Scientist: The target is a phosphoesterase from a Veillonellaceae bacterium: MKIGVISDTHGNMTAIKKAAEAAGAVDLWLHCGDYSWDSDYLKRLTGVQVIAAKGNCDGGAPTKLDEFLNLEGLSIWLTHGHRYHVNQGLAELRFWARQYEAAIVVFGHTHIPELIKDAESLLFNPGSASLPSNNQKPTFGIITIDGDNISACQIELL

The starting minibinder is: MSFDLENLIKISEVVKEAEEAAKAYEKVLKNPGDKEAYREYRAAQRKFLQHLNDLDESSQEFIFKNFKKLFRRLLNAHKEYLDLYDQ

The two are predicted to dock like this:
């Protein structure tokens, strides 16, 4: 199963289109929020289901703060991360990931790509497709699930 | 799993702080919109998480395995908070 992961698109339709083209065929898109509404464009563009979390800028969106998925027998927690104060470090996110027993935590908000193995969880931030932090390039992510094997990477948008 | 006395004291203190964080979170739920109650919870949570993360991995695993009811209490409060304020 190949999963596209995008976050913090902030209404940048060109960045979303570049990410969709670079990803190629995927089975599912995850959008970590800011803006949740950008998932509608991504779905129309690709014809692929998009599951989106509510970001700190998404106050009126119908999306949830936390999405709990089971994909190929793996527990996945999708969240924007702002409610867990991820700009101040990952201590809260790691604590709740353990309580939720998540195999993968997909988050955003920091605009910084991250890939961290923590205990039994993979913590994955695709970075921002629109507004990268600290002179980094805009990015999105790919997660591949093949049985018990999980791989994930961030891809720069050029 | 064998712990020395200093580690057992630290483990006991972290468990007590988790209990204090759970009580503080439940107070937030009983007092909707009380920003001081929320700030008190945040302070208790920060203290708990700081000291938890200062422990080695085996001490952390011991806490989570042996105090499951306490962490279920915290998780239930957290889920209820999100249900109230996720709009």
């Amino acid at each position: 199963m190949k999963i596209g992961v995008i976050s913090d698109t902030h209404g940048n339709m060109t960045a979303i289109k570049k990410a969709a083209e670079a990803a190629g065929a995927v089975d599912l898109w995850l959008h970590c929020g800011d803006y949740s509404w950008d998932s509608d464009y991504l779905k129309r563009l690709t014809g692929v289901q998009v599951i989106a979390a509510k970001g700190n800028c998404d106050g009126g969106a119908p999306t949830k703060l936390d999405e709990f998925l089971n994909l190929e027998g793996l527990s996945i927690w999708l969240t924007h991360g702002h409610r867990y104060h991820v700009n101040q470090g990952l201590a809260e996110l790691r604590f709740w990931a353990r309580q939720y027993e998540a195999a993968i935590v997909v988050f955003g908000h920091t605009h910084i790509p991250e890939l961290i193995k923590d205990a039994e969880s993979l913590l994955f931030n695709p970075g921002s497709a629109s507004l990268p932090s600290n002179n980094q390039k805009p990015t999105f992510g790919i997660i591949t699930i093949d049985g018990d094997n999980i791989s994930a990477c961030q891809i720069e948008l050029l | 799993m064998s712990f020395d006395l200093e580690n057992l004291i630290k483990i006991s203190e972290v468990v007590k702080e988790a209990e204090e964080a759970a009580k503080a979170y439940e107070k937030v739920l009983k007092n909707p919109g009380d920003k001081e109650a929320y700030r008190e919870y945040r302070a208790a949570q920060r203290k708990f998480l700081q000291h938890l993360n200062d422990l080695d991995e085996s001490s952390q695993e011991f806490i989570f395995k042996n105090f499951k009811k306490l962490f279920r209490r915290l998780l239930n409060a957290h889920k209820e908070y999100l249900d109230l304020y996720d709009q």

Colleague: The structures and binding effects here may be plausible, but all are computed, not measured.

Scientist: The first mutant changes the binder from R to T at position 46, E to W at 61 and L to K at 75. R46 and E61 graze the target's Q88 and R98, respectively, while L75 rests against its W96, Q99 and Y100. What happens?

Colleague: It ranks far worse, so the starting design remains the baseline. T46 and W61 make no lasting contact. K75 keeps Q99 and Y100 and hydrogen-bonds to the Q99 backbone, but loses W96. A charge may suit this aromatic patch poorly, though any of the substitutions could be responsible.

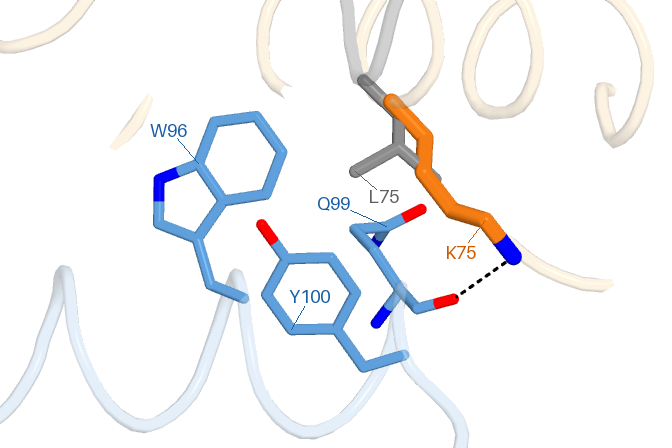
L to K at binder position 75 beside W96, Q99 and Y100, with the old side chain gray, the new one orange and target residues blue. These views use one predicted model apiece and draw its polar contacts as dashes; only those that persist from model to model count as bonds in the text.

Scientist: What about D to F at position 86? This aspartate, in binder helix 4, touches the target's L65 and hydrogen-bonds to its backbone.

Colleague: That is far less likely to bind, by the model, and is dropped. No reliable pose emerges. Phenylalanine's side chain cannot make that hydrogen bond, and its bulk may fit badly against the target's loop.

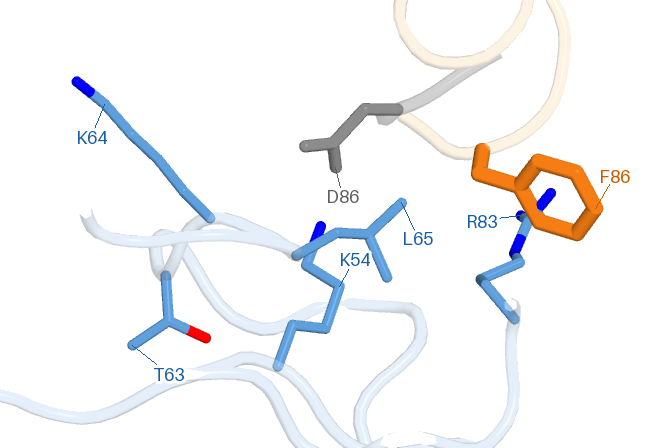
D to F at position 86, overlaid on the baseline's pose, near target K54, T63, K64, L65 and R83.

Scientist: And Y to E at position 85, next door? The tyrosine only brushes the target's R83.

Colleague: Predicted affinity is higher, and this becomes the baseline. E85 forms a salt bridge with R83 and lies against the target's L65. Glutamate probably helps by turning a marginal contact into a pairing of opposite charges.

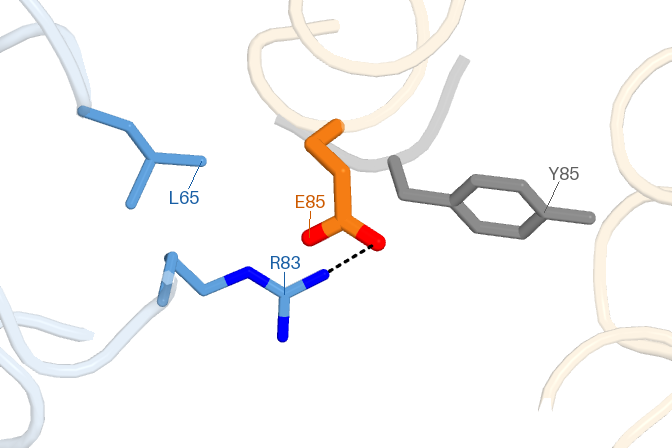
Y to E at position 85, with target L65 and R83.

Scientist: Suppose we make Y to L at position 25 and R to E at 42. Y25, in helix 1, leans on the target's W96. R42, in helix 2, packs against and hydrogen-bonds to its H85, and forms a salt bridge with its E92.

Colleague: The mutant ranks better, and both substitutions carry forward. L25 has no steady contact, and E42 only skims H85. The binder's L82 gains the target's F68, while its L75 loses W96 and its H78 loses a hydrogen bond to Y84. With so much lost, the contacts don't explain the gain.

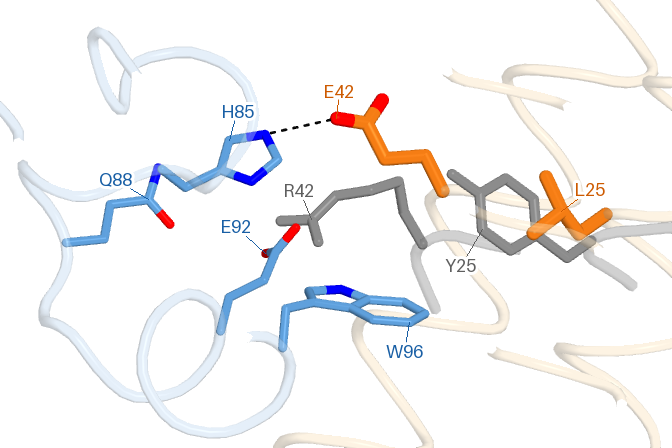
R to E at position 42 and Y to L at 25, with target H85, Q88, E92 and W96.

Scientist: Now take Q to D at position 45, R to A at 46 and F to Y at 48, all in helix 2. Q45 hydrogen-bonds to the target's E92 and W96, R46 grazes its Q88, and F48 sits against its F95.

Colleague: Predicted affinity is much lower, so the baseline stays. The model cannot place this mutant with confidence. D45 might repel E92, and Y48 might push a hydroxyl into a hydrophobic contact, but neither effect is isolated.

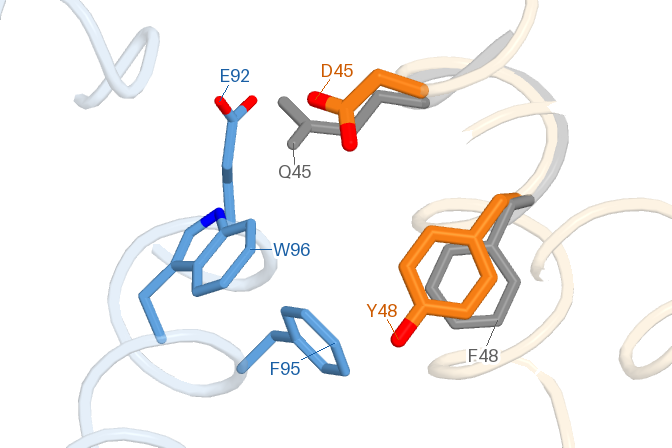
Q to D at position 45 and F to Y at 48, overlaid on the baseline's pose, with target E92, F95 and W96.

Scientist: How about L to V at position 49, L to F at 75 and Y to T at 81? On the target, L49 touches E92 and F95, L75 touches Q99 and Y100, and Y81 hydrogen-bonds to R83.

Colleague: This one ranks far worse and is set aside. V49 adds the target's A91 and F75 adds W96, but T81 hardly reaches R83. The binder's F71 also loses Q99, and its K79 loses Y100. The missing hydrogen bond may matter, or the larger ring at 75 may displace its neighbors.

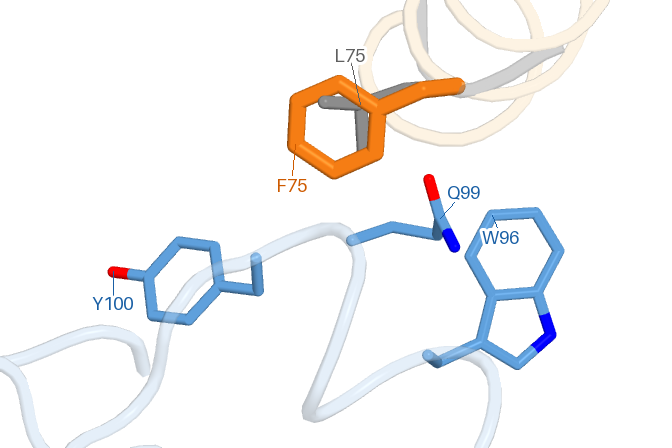
L to F at position 75, with target W96, Q99 and Y100.

Scientist: Then R to A at position 46, N to G at 53 and L to I at 74? R46 and N53 have glancing contacts with the target's Q88 and A91, respectively, and L74 lies against its F95 and W96.

Colleague: By the model, it is much less likely to bind, and we keep the baseline. I74 holds both aromatic partners, while A46 and G53 have no steady ones. The binder's L82 gains R83, but its H78 stops packing against Y84 and its Y81 loses the hydrogen bond to R83. Glycine could loosen helix 2, though that is only an inference.

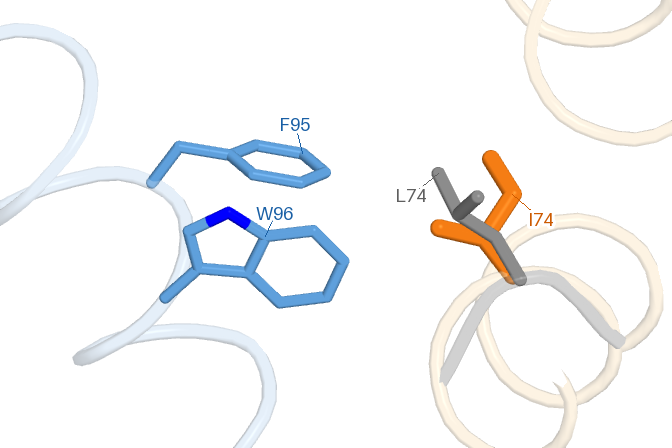
L to I at position 74, with target F95 and W96.

Scientist: Another mutant has A to V at position 21, Q to M at 45 and, again, L to I at 74. A21 has no steady target contact, Q45 hydrogen-bonds to E92 and W96, and L74 meets F95 and W96.

Colleague: It ranks better, and all three enter the baseline. M45 trades the hydrogen bonds for packing against the target's E92, F95 and W96. I74 keeps the same partners, and V21 stays off the interface. A flexible, nonpolar methionine plausibly suits those rings, although the credit belongs to the set. Isoleucine at 74 is evidently tolerated here.

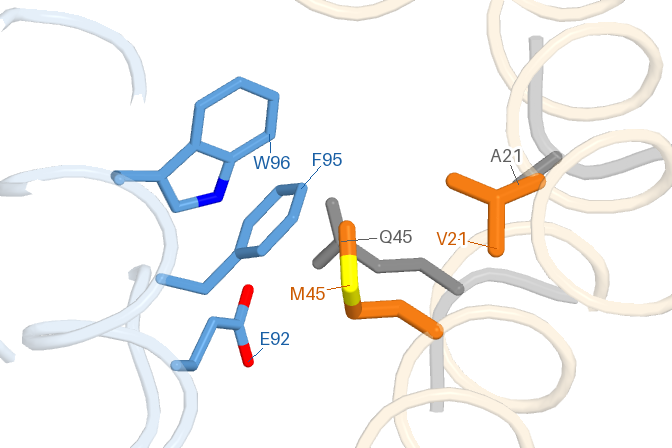
Q to M at position 45 and A to V at 21, with target E92, F95 and W96.

Scientist: What does K to E at both positions 27 and 30 do? Neither of these helix 1 lysines has a steady contact with the target.

Colleague: Predicted affinity is about the same, so the baseline stands. The glutamates find no partner either, and are probably too remote for the charge reversals to matter.

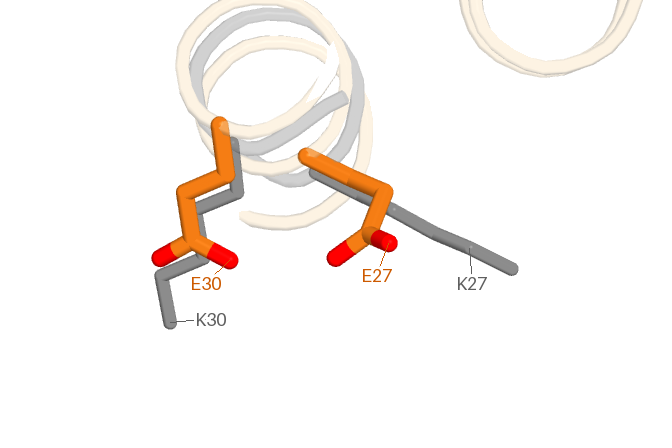
K to E at positions 27 and 30, with no target residue close enough to draw.

Scientist: And D to T at position 4 with K to E at 47? D4 is in a loop and K47 in helix 2, both without lasting target contacts.

Colleague: The ranking hardly moves, and neither is kept. Both new residues stay clear of the target. Even on a helix that meets the target, some positions appear to contribute little.

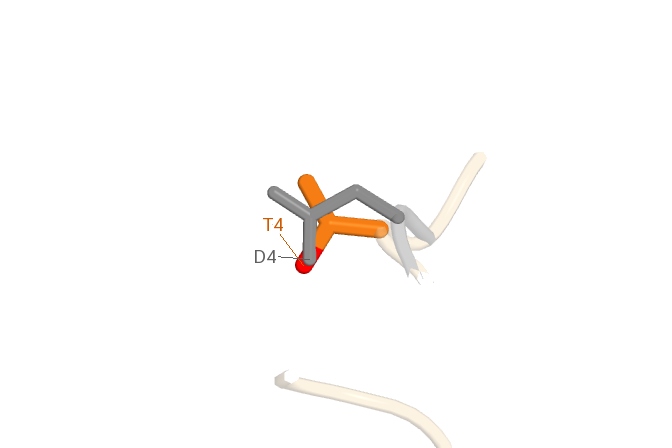
D to T at position 4, with no target residue within drawing range.

Scientist: Consider M to F at position 1, P to I at 32 and E to P at 57. The first two are in loops, the third is in helix 3, and none holds on to the target.

Colleague: The mutant is about as likely to bind, by the model, leaving the baseline unchanged. No replacement engages the target. Proline often disrupts helices, but may be tolerated at 57 because that is near the start of one.

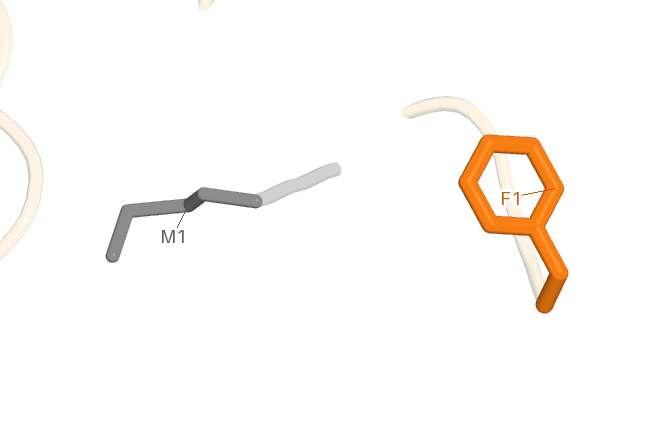
M to F at position 1, with the old binder overlaid on the new pose and no target residue nearby.

Scientist: What of Y to Q at position 41, I to T at 74 and L to F at 75? On the target, Y41 brushes E92 and W96, I74 contacts F95 and W96, and L75 contacts Q99 and Y100.

Colleague: Predicted affinity is far lower, and the mutant is discarded. Q41 loses its light contacts, T74 and F75 keep the same partners, and the binder's D86 regains its hydrogen bond to the L65 backbone. Threonine is smaller and more polar, so it may cover the rings less well. F75 has now appeared in two large losses, though never alone.

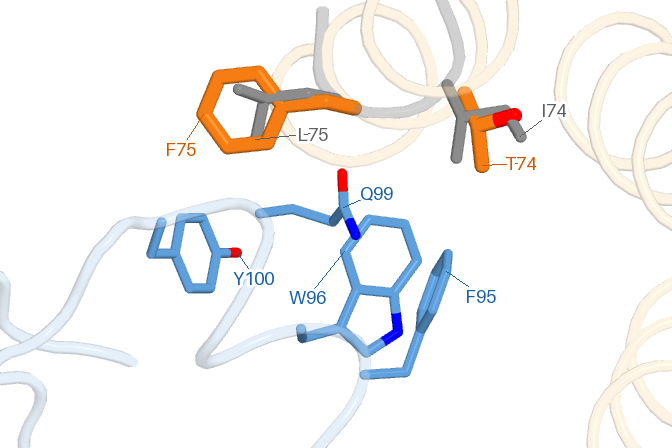
L to F at position 75 and I to T at 74, with target F95, W96, Q99 and Y100.

Scientist: How does E to R at both positions 19 and 36 fare? These glutamates, in helices 1 and 2, have no steady target partners.

Colleague: It ranks about level with the baseline, which we retain. Neither arginine engages the target, which probably explains the indifference.

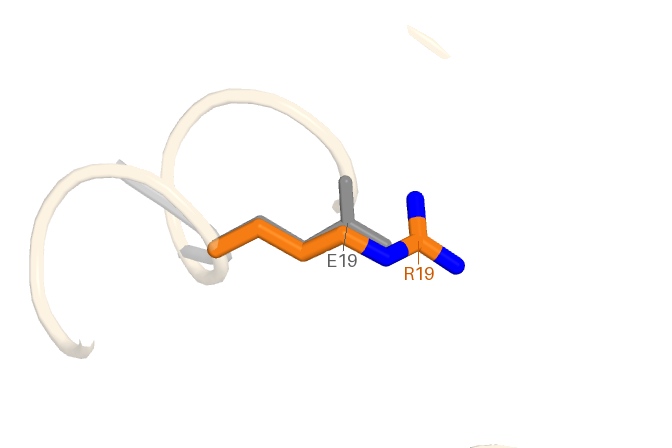
E to R at position 19, with no target residue near enough to show.

Scientist: And A to L at position 77? It sits in helix 4 without a lasting target contact.

Colleague: Predicted affinity is essentially unchanged, as is the baseline. Leucine makes no steady contact either, so its extra hydrophobic surface seems to go unused by the target.

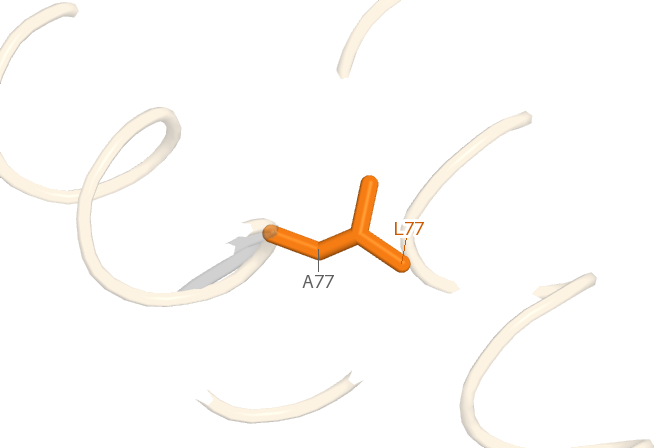
A to L at position 77, with no target residue close enough to draw.

Scientist: Suppose we pair N to K at position 53 with H to Y at 78. N53 grazes the target's A91. H78 nestles against its Y84, W96 and Y100, hydrogen-bonding to Y100.

Colleague: That ranks worse and isn't adopted. K53 rests on A91, and the binder's L75 regains W96. Y78 touches Y84 and W96 and hydrogen-bonds to Y84, but loses Y100 entirely. The smaller histidine may fit this aromatic cluster better, though K53 could share the blame.

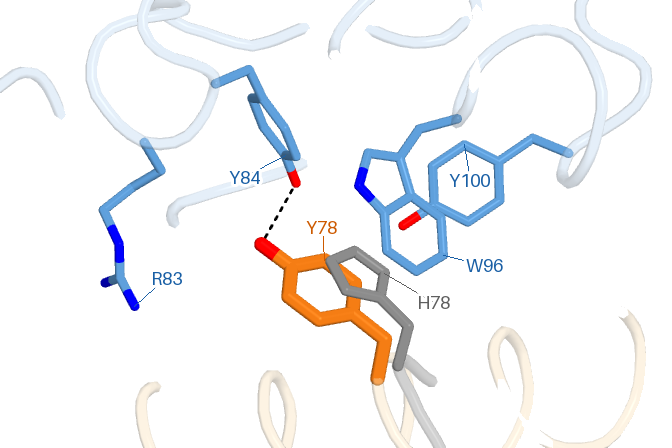
H to Y at position 78, with target R83, Y84, W96 and Y100.

Scientist: What about M to F at position 1 on its own? The terminal methionine has no steady contact with the target.

Colleague: The model finds it about as likely to bind, so the baseline holds. F1 also stays off the interface, consistent with the earlier mutant that included it.

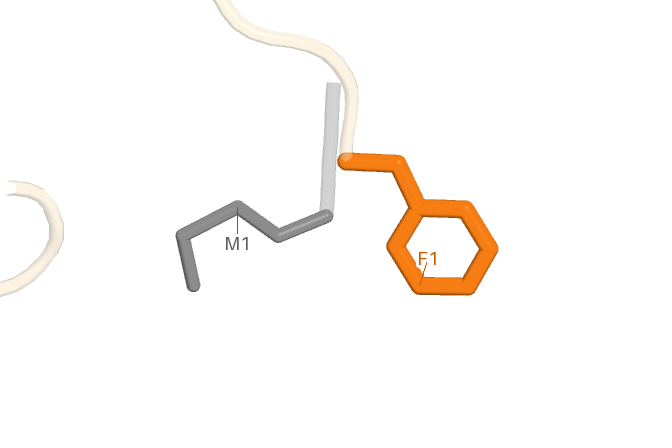
M to F at position 1, with no target residue nearby.

Scientist: Now L to M at position 25, L to F at 49 and F to M at 64. On the target, L25 currently skims W96, L49 meets E92 and F95, and F64, in helix 3, lies against F95 and R98.

Colleague: It ranks far worse and is dropped. M25 and F49 keep the same partners, but M64 loses R98. The binder's L75 gains W96, while its M45 loses E92 and its E42 loses the packing and hydrogen bond it has with H85 in the baseline. A ring at 49 may crowd helix 2, and methionine at 64 lacks a flat face for the arginine, but these effects can't be separated.

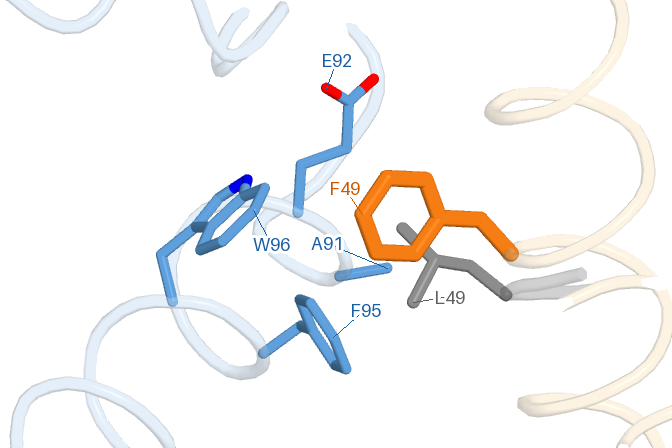
L to F at position 49, with target A91, E92, F95 and W96.

Scientist: Which design is best overall?

Colleague: The standing baseline, which ranks far better than the start and has a confidently predicted interface. It carries A to V at position 21, Y to L at 25, R to E at 42, Q to M at 45, L to I at 74 and Y to E at 85.

Its sequence is: MSFDLENLIKISEVVKEAEEVAKALEKVLKNPGDKEAYREYEAAMRKFLQHLNDLDESSQEFIFKNFKKLFRRILNAHKEYLDLEDQ

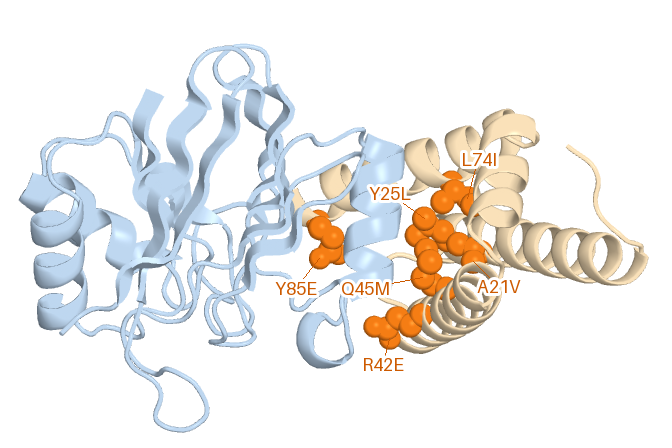
The final complex, with the target pale blue, the binder pale orange and side chains that differ from the start as orange spheres.

Scientist: So what does this target want from a binder?

Colleague: The predictions favor nonpolar cover for the target helix bearing F95, W96 and Y100. The binder's M45, F48, L49, F64, F71 and I74 surround F95, with M45 and I74 also reaching W96. Its L75 and K79 lie against Y100, and its H78 fits among Y84, W96 and Y100.

Around that core, they favor polar partners: binder E85 and Y81 for the target's R83, E42 for its H85, and E61 for its R98. The binder's L82 and D86 meet the stretch from K64 to F68. Single substitutions give the clearest evidence, supporting glutamate at 85 and warning against phenylalanine at 86.

The other cautions come from combined substitutions and are less certain. They argue against aspartate at 45, tyrosine at 48 or 78, glycine at 53, threonine at 74 or 81, replacing L49, F64 or L75, and losing R46. Charge reversals away from the interface make little predicted difference, and an added contact is no guarantee of a better ranking.